Mutating an antibody against an integron gene cassette protein

A phenylalanine sits beside a tryptophan on a helix near the end of our target, a bacterial integron gene cassette protein. The site also takes in neighbouring strands and loops, where acidic and hydrophobic side chains mix. Our binder is an antibody Fv.

Target: MTRPISSIEATVLENAVRIGAVGNLSPETVASIRQLSVTATCKCGCATVWFGPKGDAAKGSIAAEACGTWNGVTIDIIVWCTDGQIVGLEVVGAGKVGLPDPTSVRSMEQWFQAP

Starting design: VH: QVQLQESGPGLVAPSQSLSITCTVSGFSLTKDHDNWVRQPPGKGLEWLGMILSNGNTLYNSALKSRLSISKDNSKSQVFLKMNSLHTDDTARYYCARLYLLSDAYWGQGTTVTVSS VL: DIVLTQSPASLSASVGETVTITCRASGNIQGVFAWYQQKQGKSPQLLVYYAVNLEDGVPSRFSGSGSGTQYSLKINSLQPDDFGSYYCQHSYRGFTFGGGTKLEIK

Backbone model:
């Protein structure tokens, strides 16, 4: 089912891109995050979402990597891009994990350097 | 394909310094982190430290005073230096990209023997 | 510093048996936990990440479990290729390995 990106999905995605960029997305692409449409979700029921006509098959390279917290546990946040377009927001953690608290998003450097 | 290859001196005298080079391919050191781990003969794994993509370092607190990790992003090389060697520093030394993002890659390791 | 206490240090078992290796953390590591297998003379290889997720190519007879401070690796129906050493590891605000478990054929 196709649906608009949710406000919390968009905020997590914007924070991950701002905080954990590992490539250069154009300012126009970043500015259009809130106009993305979710075209596929993870079969496992985790909070991973895909954008664009190919769903998860469009997976290309990593535009951003970050960490966040969901229900007291750490999760990875991966932003996927193909041809300069954001194609996925993937979350990885211990089993079936939800979308992290947007305020908990931090870079891999911040993660390792935390006191 | 991600690959890591260690190159070290083999035999080093006590009180001298150890220098090991890790050459990486298949990823960029400006994007990713690199770790050093050692394993004495017949014993367990000991994390030594890491260099982050931004160049900052973290060290095993027990060894911090003797360790220095640096890198050259343009040559895809990470360097480990350990000063004031003891015979207890005899080990196989690994360069590794350790688990955080469901990826873990290890070099083959290089054996360093500290002997008078 | 959060330390890992891994047990047992050594274990003898026969092909076809089921074994469990445990690892206890001195503080909550929020599931940032992995298991590695190391065969004699080889580099360690990742088996389980985020406590419960099998790395690609790892047989389904391996399973990881646990949360908080208690973690386990279970190997069902041991095969000859499973003998070697096993290490737990956390990556919560640093990296720490457990002391290892040597799994030997009986």
């Amino acid at each position: 089912m196709t649906r608009p990106i949710s406000s919390i999905e968009a905020t997590v995605l914007e924070n991950a891109v701002r905080i954990g960029a590992v490539g250069n997305l154009s300012p126009e692409t970043v500015a259009s995050i809130r106009q993305l449409s979710v075209t596929a979700t993870c079969k496992c029921g985790c909070a991973t979402v895909w954008f664009g006509p190919k769903g998860d098959a469009a997976k290309g390279s990593i535009a951003a990597e970050a960490c966040g917290t969901w229900n007291g546990v750490t999760i990875d946040i991966i932003v996927w891009c193909t041809d300069g377009q954001i194609v996925g927001l993937e979350v990885v953690g211990a089993g079936k994990v939800g979308l992290p608290d947007p305020t908990s998003v931090r870079s891999m450097e911040q993660w390792f350097q935390a006191p | 394909q991600v690959q890591l290859q260690e190159s070290g001196p083999g035999l080093v005298a006590p009180s001298q310094s150890l220098s090991i080079t890790c050459t990486v391919s298949g990823f960029s050191l400006t994007k990713d982190h690199d770790n050093w781990v050692r394993q004495p003969p017949g014993k367990g794994l000991e994390w030594l430290g890491m260099i982050l993509s931004n160049g900052n370092t973290l060290y095993n607190s027990a060894l911090k005073s003797r360790l220095s990790i640096s890198k050259d992003n343009s040559k895809s090389q990470v360097f480990l230096k350990m000063n004031s060697l003891h015979t207890d520093d005899t080990a196989r030394y690994y360069c590794a990209r350790l688990y955080l993002l469901s990826d873990a890659y290890w070099g083959q390791g290089t054996t360093v023997t500290v002997s008078s | 510093d959060i330390v890992l206490t891994q047990s047992p240090a050594s274990l003898s078992a026969s092909v076809g048996e089921t074994v469990t290796i445990t690892c206890r953390a001195s503080g909550n590591i929020q599931g940032v936990f992995a298991w590695y297998q190391q065969k004699q003379g080889k580099s360690p290889q990742l088996l389980v990440y985020y406590a419960v997720n099998l790395e690609d190519g790892v047989p389904s007879r391996f399973s990881g479990s646990g949360s908080g401070t208690q973690y386990s690796l279970k190997i069902n129906s041991l095969q000859p290729d499973d003998f070697g050493s096993y290490y737990c590891q956390h990556s919560y605000r640093g990296f720490t390995f457990g002391g290892g478990t040597k799994l030997e054929i009986k």

Every structure and every effect on binding here is computed, not measured. Heavy- and light-chain residues carry the prefixes H: and L:, target residues carry none, and numbering runs sequentially along each chain.

At the start, H:M50, H:L58 and L:F95 are among the residues around F112, while L:V32 and L:Y92 lie against W111. Along a strand, L:Q30 hydrogen-bonds to T74 and L:Y50 to D76.

How is the thermodynamic favourability of binding affected by H:L100D? Prediction: It goes down. This CDR-H3 leucine rests against M108, W111 and F112, whereas aspartate finds no lasting contact, and L:Q30 loses its hydrogen bond to T74. A charged group is probably too costly to bury in this hydrophobic patch. Leucine stays.

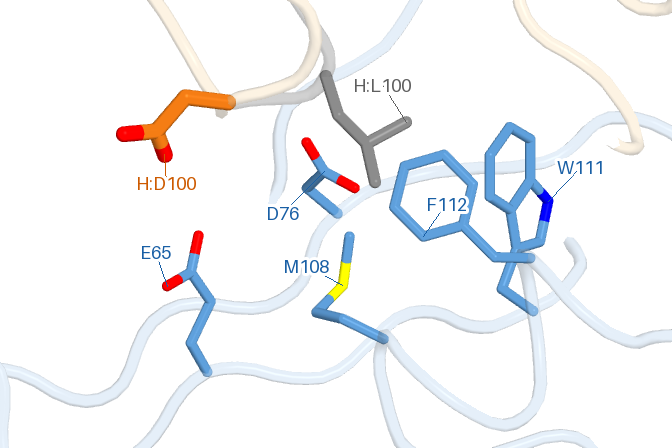
H:L100D, with the old side chain gray, the new one orange, and target residues including M108, W111 and F112 blue. The close-ups each come from a single predicted structure, whose polar contacts are dashed; the discussion ignores those that don't recur across predictions.

Does the H:S53H+L:S91H candidate enhance binding to the target? Prediction: Yes, it enhances modelled binding, and both mutations carry forward. In CDR-H2, H:H53 trades serine's hydrogen bond to E109 for glancing contact with A21, V22 and E65. In CDR-L3, L:H91 only brushes W111, where serine made a backbone hydrogen bond. The benefit may lie elsewhere: H:H33 now hydrogen-bonds to E65 and L:N53 to the G95 backbone, while H:L101 reaches I62. This comparison cannot separate the mutations.

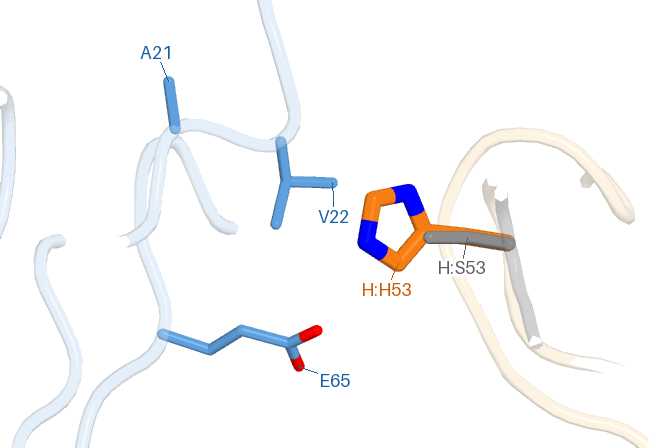
H:S53H near A21, V22 and E65, with the old binder laid onto the new pose.

Is L:R93G a stronger or weaker binder than the best design so far? Prediction: Stronger, so we keep it. This CDR-L3 position gives up a backbone hydrogen bond with W111, and glycine merely grazes W111, F112 and P115. Its neighbour L:Y92 gains contact with P115, although H:L52 leaves F112. A smaller, more flexible residue may let the loop settle against the target's tail.

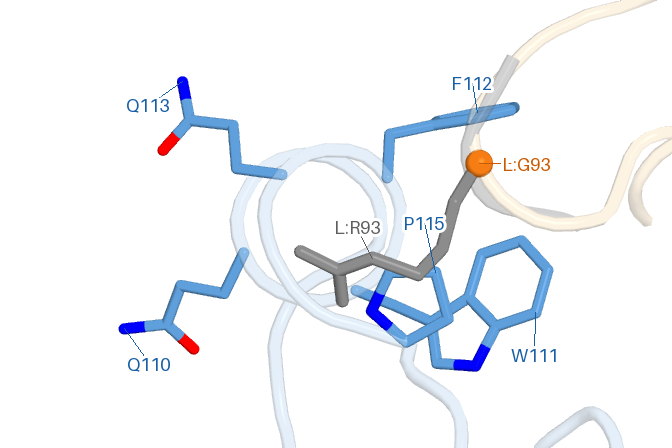
L:R93G beside W111, F112 and P115.

What is your view: does the reversal H:H53S make the binder stick better? Prediction: No, binding stays roughly where it was. Histidine now leans on V22, while serine skims V22 and E65. L:Q30 gains V73, and L:N53 loses its bond to G95. Histidine stays, but it looks dispensable, which suggests that L:S91H supplied the pair's earlier gain.

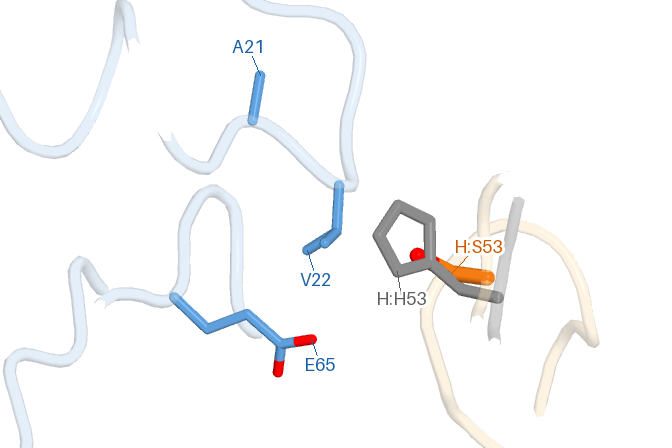
H:H53S near A21, V22 and E65.

Would L:Y49W be expected to raise or lower binding? Prediction: Lower it, most likely. Either ring at this framework position lies against V92, so the contacts do not explain the loss. We keep tyrosine.

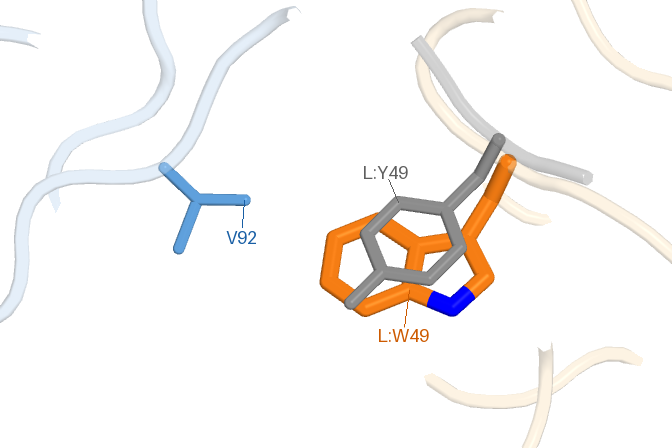
L:Y49W next to V92.

If the binder carried H:L58R, would its binding get stronger? Prediction: No, it would weaken instead. This CDR-H2 leucine touches F112. Arginine retains that contact, reaches Q113 and forms a salt bridge with E109, and L:G93 gains a backbone bond with W111. However, L:Q30 loses its bond to the T74 backbone, and L:V32 slips off T74. Those losses, or the cost of placing charge beside F112, may outweigh the salt bridge. Leucine remains.

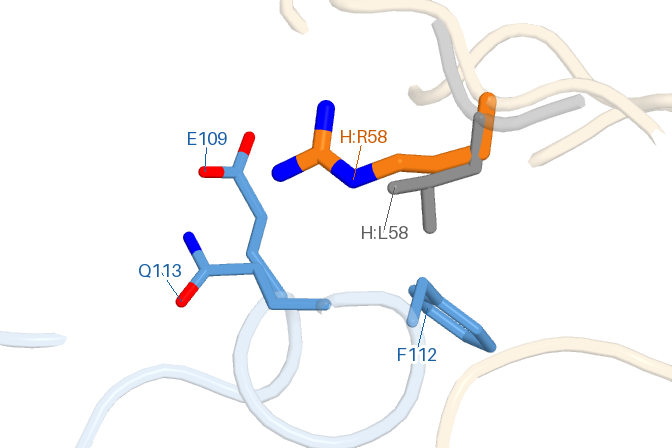
H:L58R with E109, F112 and Q113.

What does H:K31V do to the favourability of binding? Prediction: It is essentially unaffected. In CDR-H1, lysine sits at the fringe of V22, S61 and I62. Valine settles more firmly on V22, apparently to little benefit, and lysine is retained.

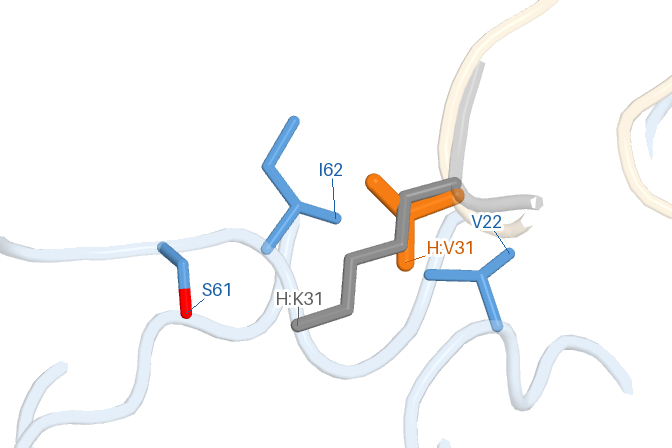
H:K31V near V22, S61 and I62.

Does H:L29R enhance binding? Prediction: Yes, and it joins the best design so far. Leucine at this CDR-H1 position has no stable hold on the target. Arginine lies against K59 and W80, hydrogen-bonds to the K59 backbone and pairs its own backbone with that of I62. H:T30 also gains I62, and L:Q30 gains V73. The long side chain with its polar tip seems to fasten the loop to this strand.

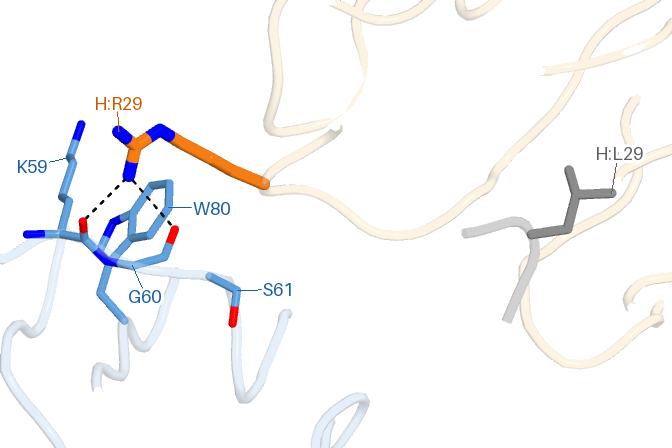
H:L29R near K59, G60, S61 and W80, with the old binder laid onto the new pose.

Is L:G93E a stronger or weaker binder than the best design so far? Prediction: Weaker. Of glycine's light contacts, glutamate keeps only F112. The heavy chain shifts too: H:K31 gains a salt bridge with E109, but H:R29 loses its bond to K59 and H:T30 leaves I62. A larger, charged residue here may disturb the overall fit. Glycine stays.

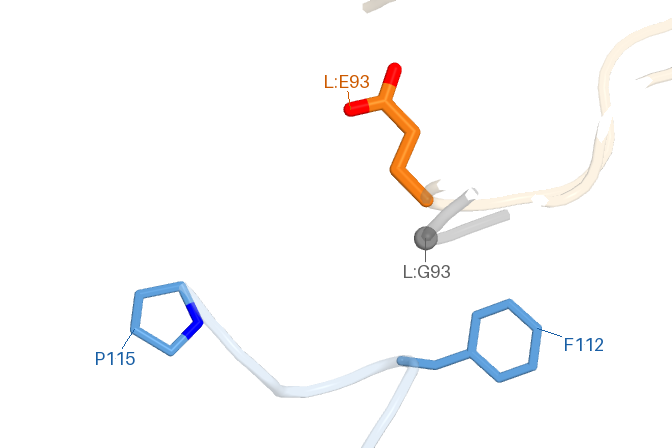
L:G93E beside F112 and P115.

Would you say L:Q30I+L:G93R makes the binder stick better? Prediction: No, it makes computed binding far worse. In CDR-L1, glutamine touches V73 and hydrogen-bonds to both the backbone and side chain of T74, whereas isoleucine can bond only through its backbone. Arginine bonds to the backbones of A114 and P115, yet H:R29 loses its bonds to K59 and I62. Either mutation could contribute, and neither is kept.

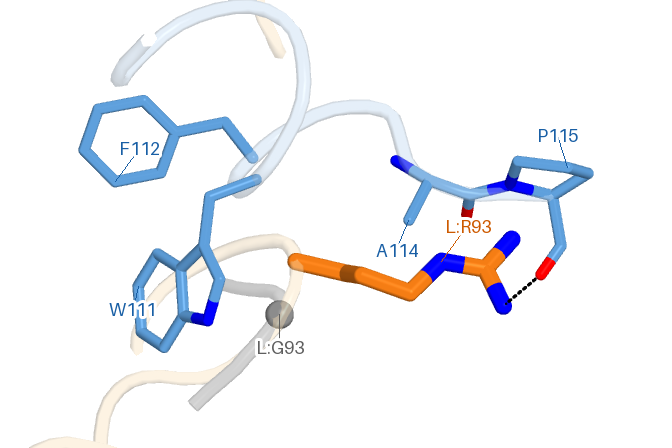
L:G93R with W111, F112, A114 and P115.

Should we expect H:R29S to raise or lower binding? Prediction: Lower it, and by a lot. The contacts with K59, W80 and I62 vanish, while H:K31 leaves V22 and L:Q30 leaves V73. Serine is polar but presumably too short to replace arginine, which stays.

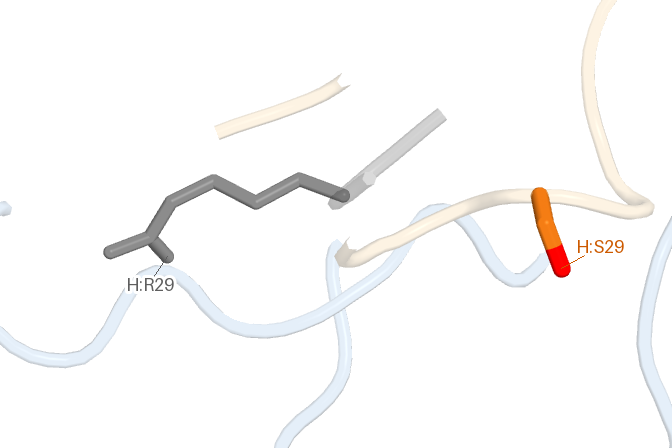
H:R29S, with the old binder laid onto the new pose and no target residue close enough to draw.

If the binder carried H:R29D, would binding get stronger? Prediction: No, it would weaken sharply. Aspartate also loses all of arginine's contacts. H:H33 parts from E65 and H:N56 loses its bond to E109, though H:N54 gains contact there. Since leucine, serine and aspartate all fail to engage, reach and hydrogen bonding together probably matter. We keep arginine.

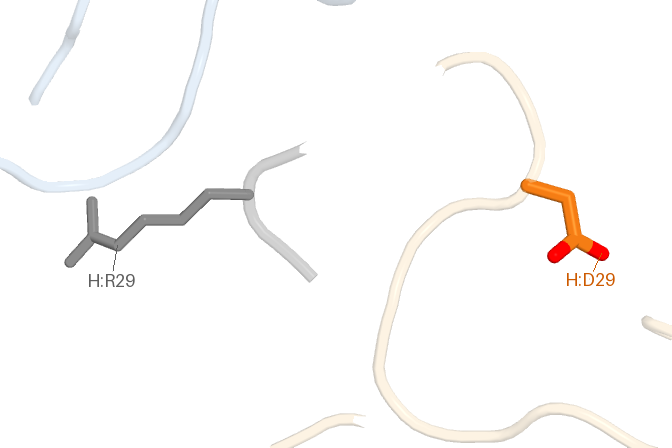
H:R29D, with the old binder overlaid on the new pose and no target residue near enough to show.

How does the favourability of binding respond to H:L101M+L:G93F? Prediction: It goes down. In CDR-H3, methionine keeps leucine's contacts with E65, D76, I78 and M108 and adds A66. Phenylalanine meets Q113 and A114 and makes a backbone bond with W111. Meanwhile L:Q30 loses V73 and its bond to the T74 backbone, and H:N56 no longer rests against E109. Replacing glycine may again be costly, but methionine's share is unknown. Neither carries forward.

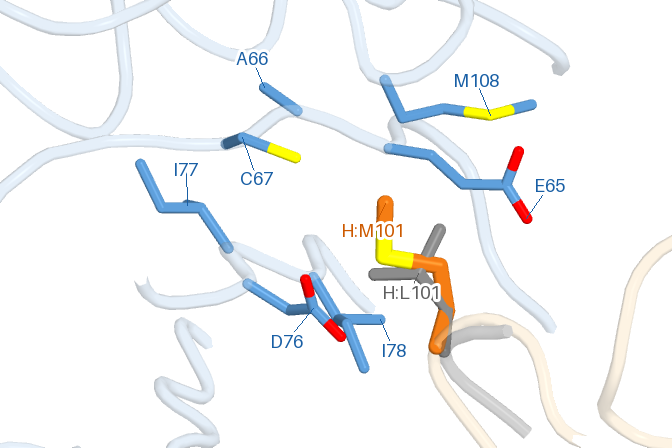
H:L101M among E65, A66, D76, I78 and M108.

Does H:T30V enhance binding? Prediction: No, it reduces it. Both side chains touch I62, but valine lacks threonine's hydroxyl. H:R29 loses its bond to K59 and H:N56 its bond to E109, while H:L100 exchanges F112 for D76 and H:Y99 gains M108. The hydroxyl may help position CDR-H1, and threonine stays.

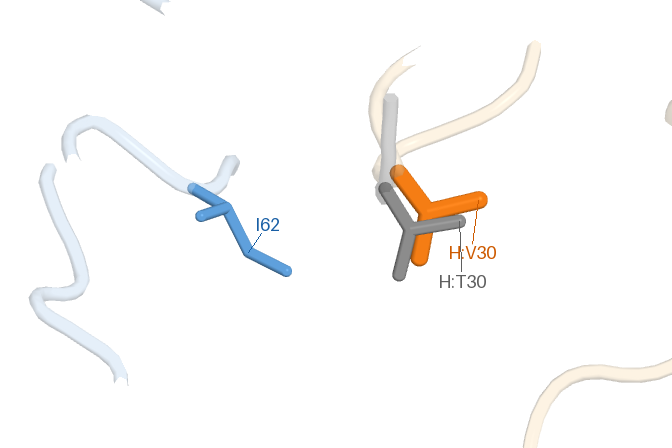
H:T30V against I62.

Is L:F95I a stronger or weaker binder than the best design so far? Prediction: Much weaker. This CDR-L3 phenylalanine meets the F112 ring, which isoleucine fails to hold. In the other chain, H:R29 loses its bonds to K59 and I62, and H:T30 leaves I62. The aromatic contact may steady the whole pose, and we keep it.

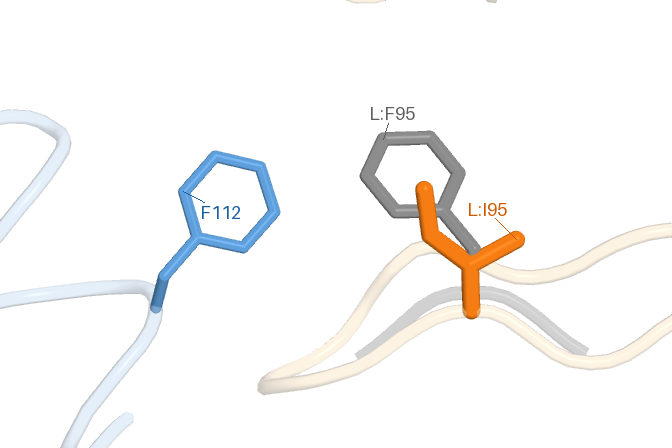
L:F95I beside F112.

The best design overall carries H:L29R+H:S53H+L:S91H+L:R93G and is predicted to bind far better than the start, with a confidently modelled interface.

Final design: VH: QVQLQESGPGLVAPSQSLSITCTVSGFSRTKDHDNWVRQPPGKGLEWLGMILHNGNTLYNSALKSRLSISKDNSKSQVFLKMNSLHTDDTARYYCARLYLLSDAYWGQGTTVTVSS VL: DIVLTQSPASLSASVGETVTITCRASGNIQGVFAWYQQKQGKSPQLLVYYAVNLEDGVPSRFSGSGSGTQYSLKINSLQPDDFGSYYCQHHYGGFTFGGGTKLEIK

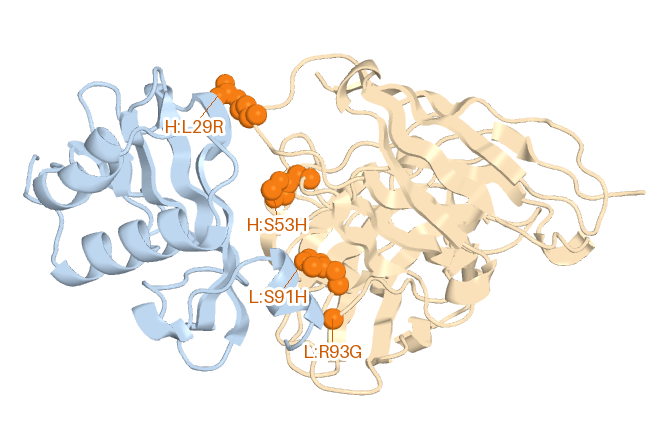
The final complex, with the target pale blue, the binder pale orange and the mutated side chains as orange spheres.

So what does this target want? Around M108, W111 and F112, the predictions favour hydrophobic side chains: leucines at H:100 and H:58 and an aromatic ring at L:95. Nearby they favour glycine at L:93 and probably histidine at L:91, which lies against W111 and F112 in the final model. Toward K59, I62 and W80, they favour arginine at H:29 followed by threonine. The final model also retains hydrogen bonds from L:Q30 to T74, L:Y50 to D76 and H:H33 to E65, though no candidate isolates them. H:31 and H:53 tolerate the alternatives tried.

The predictions argue against charge in place of those leucines, bulk at L:93, short side chains at H:29 and tryptophan at L:49. They also favour judging the whole interface, since a mutation can gain contacts locally while others loosen far away.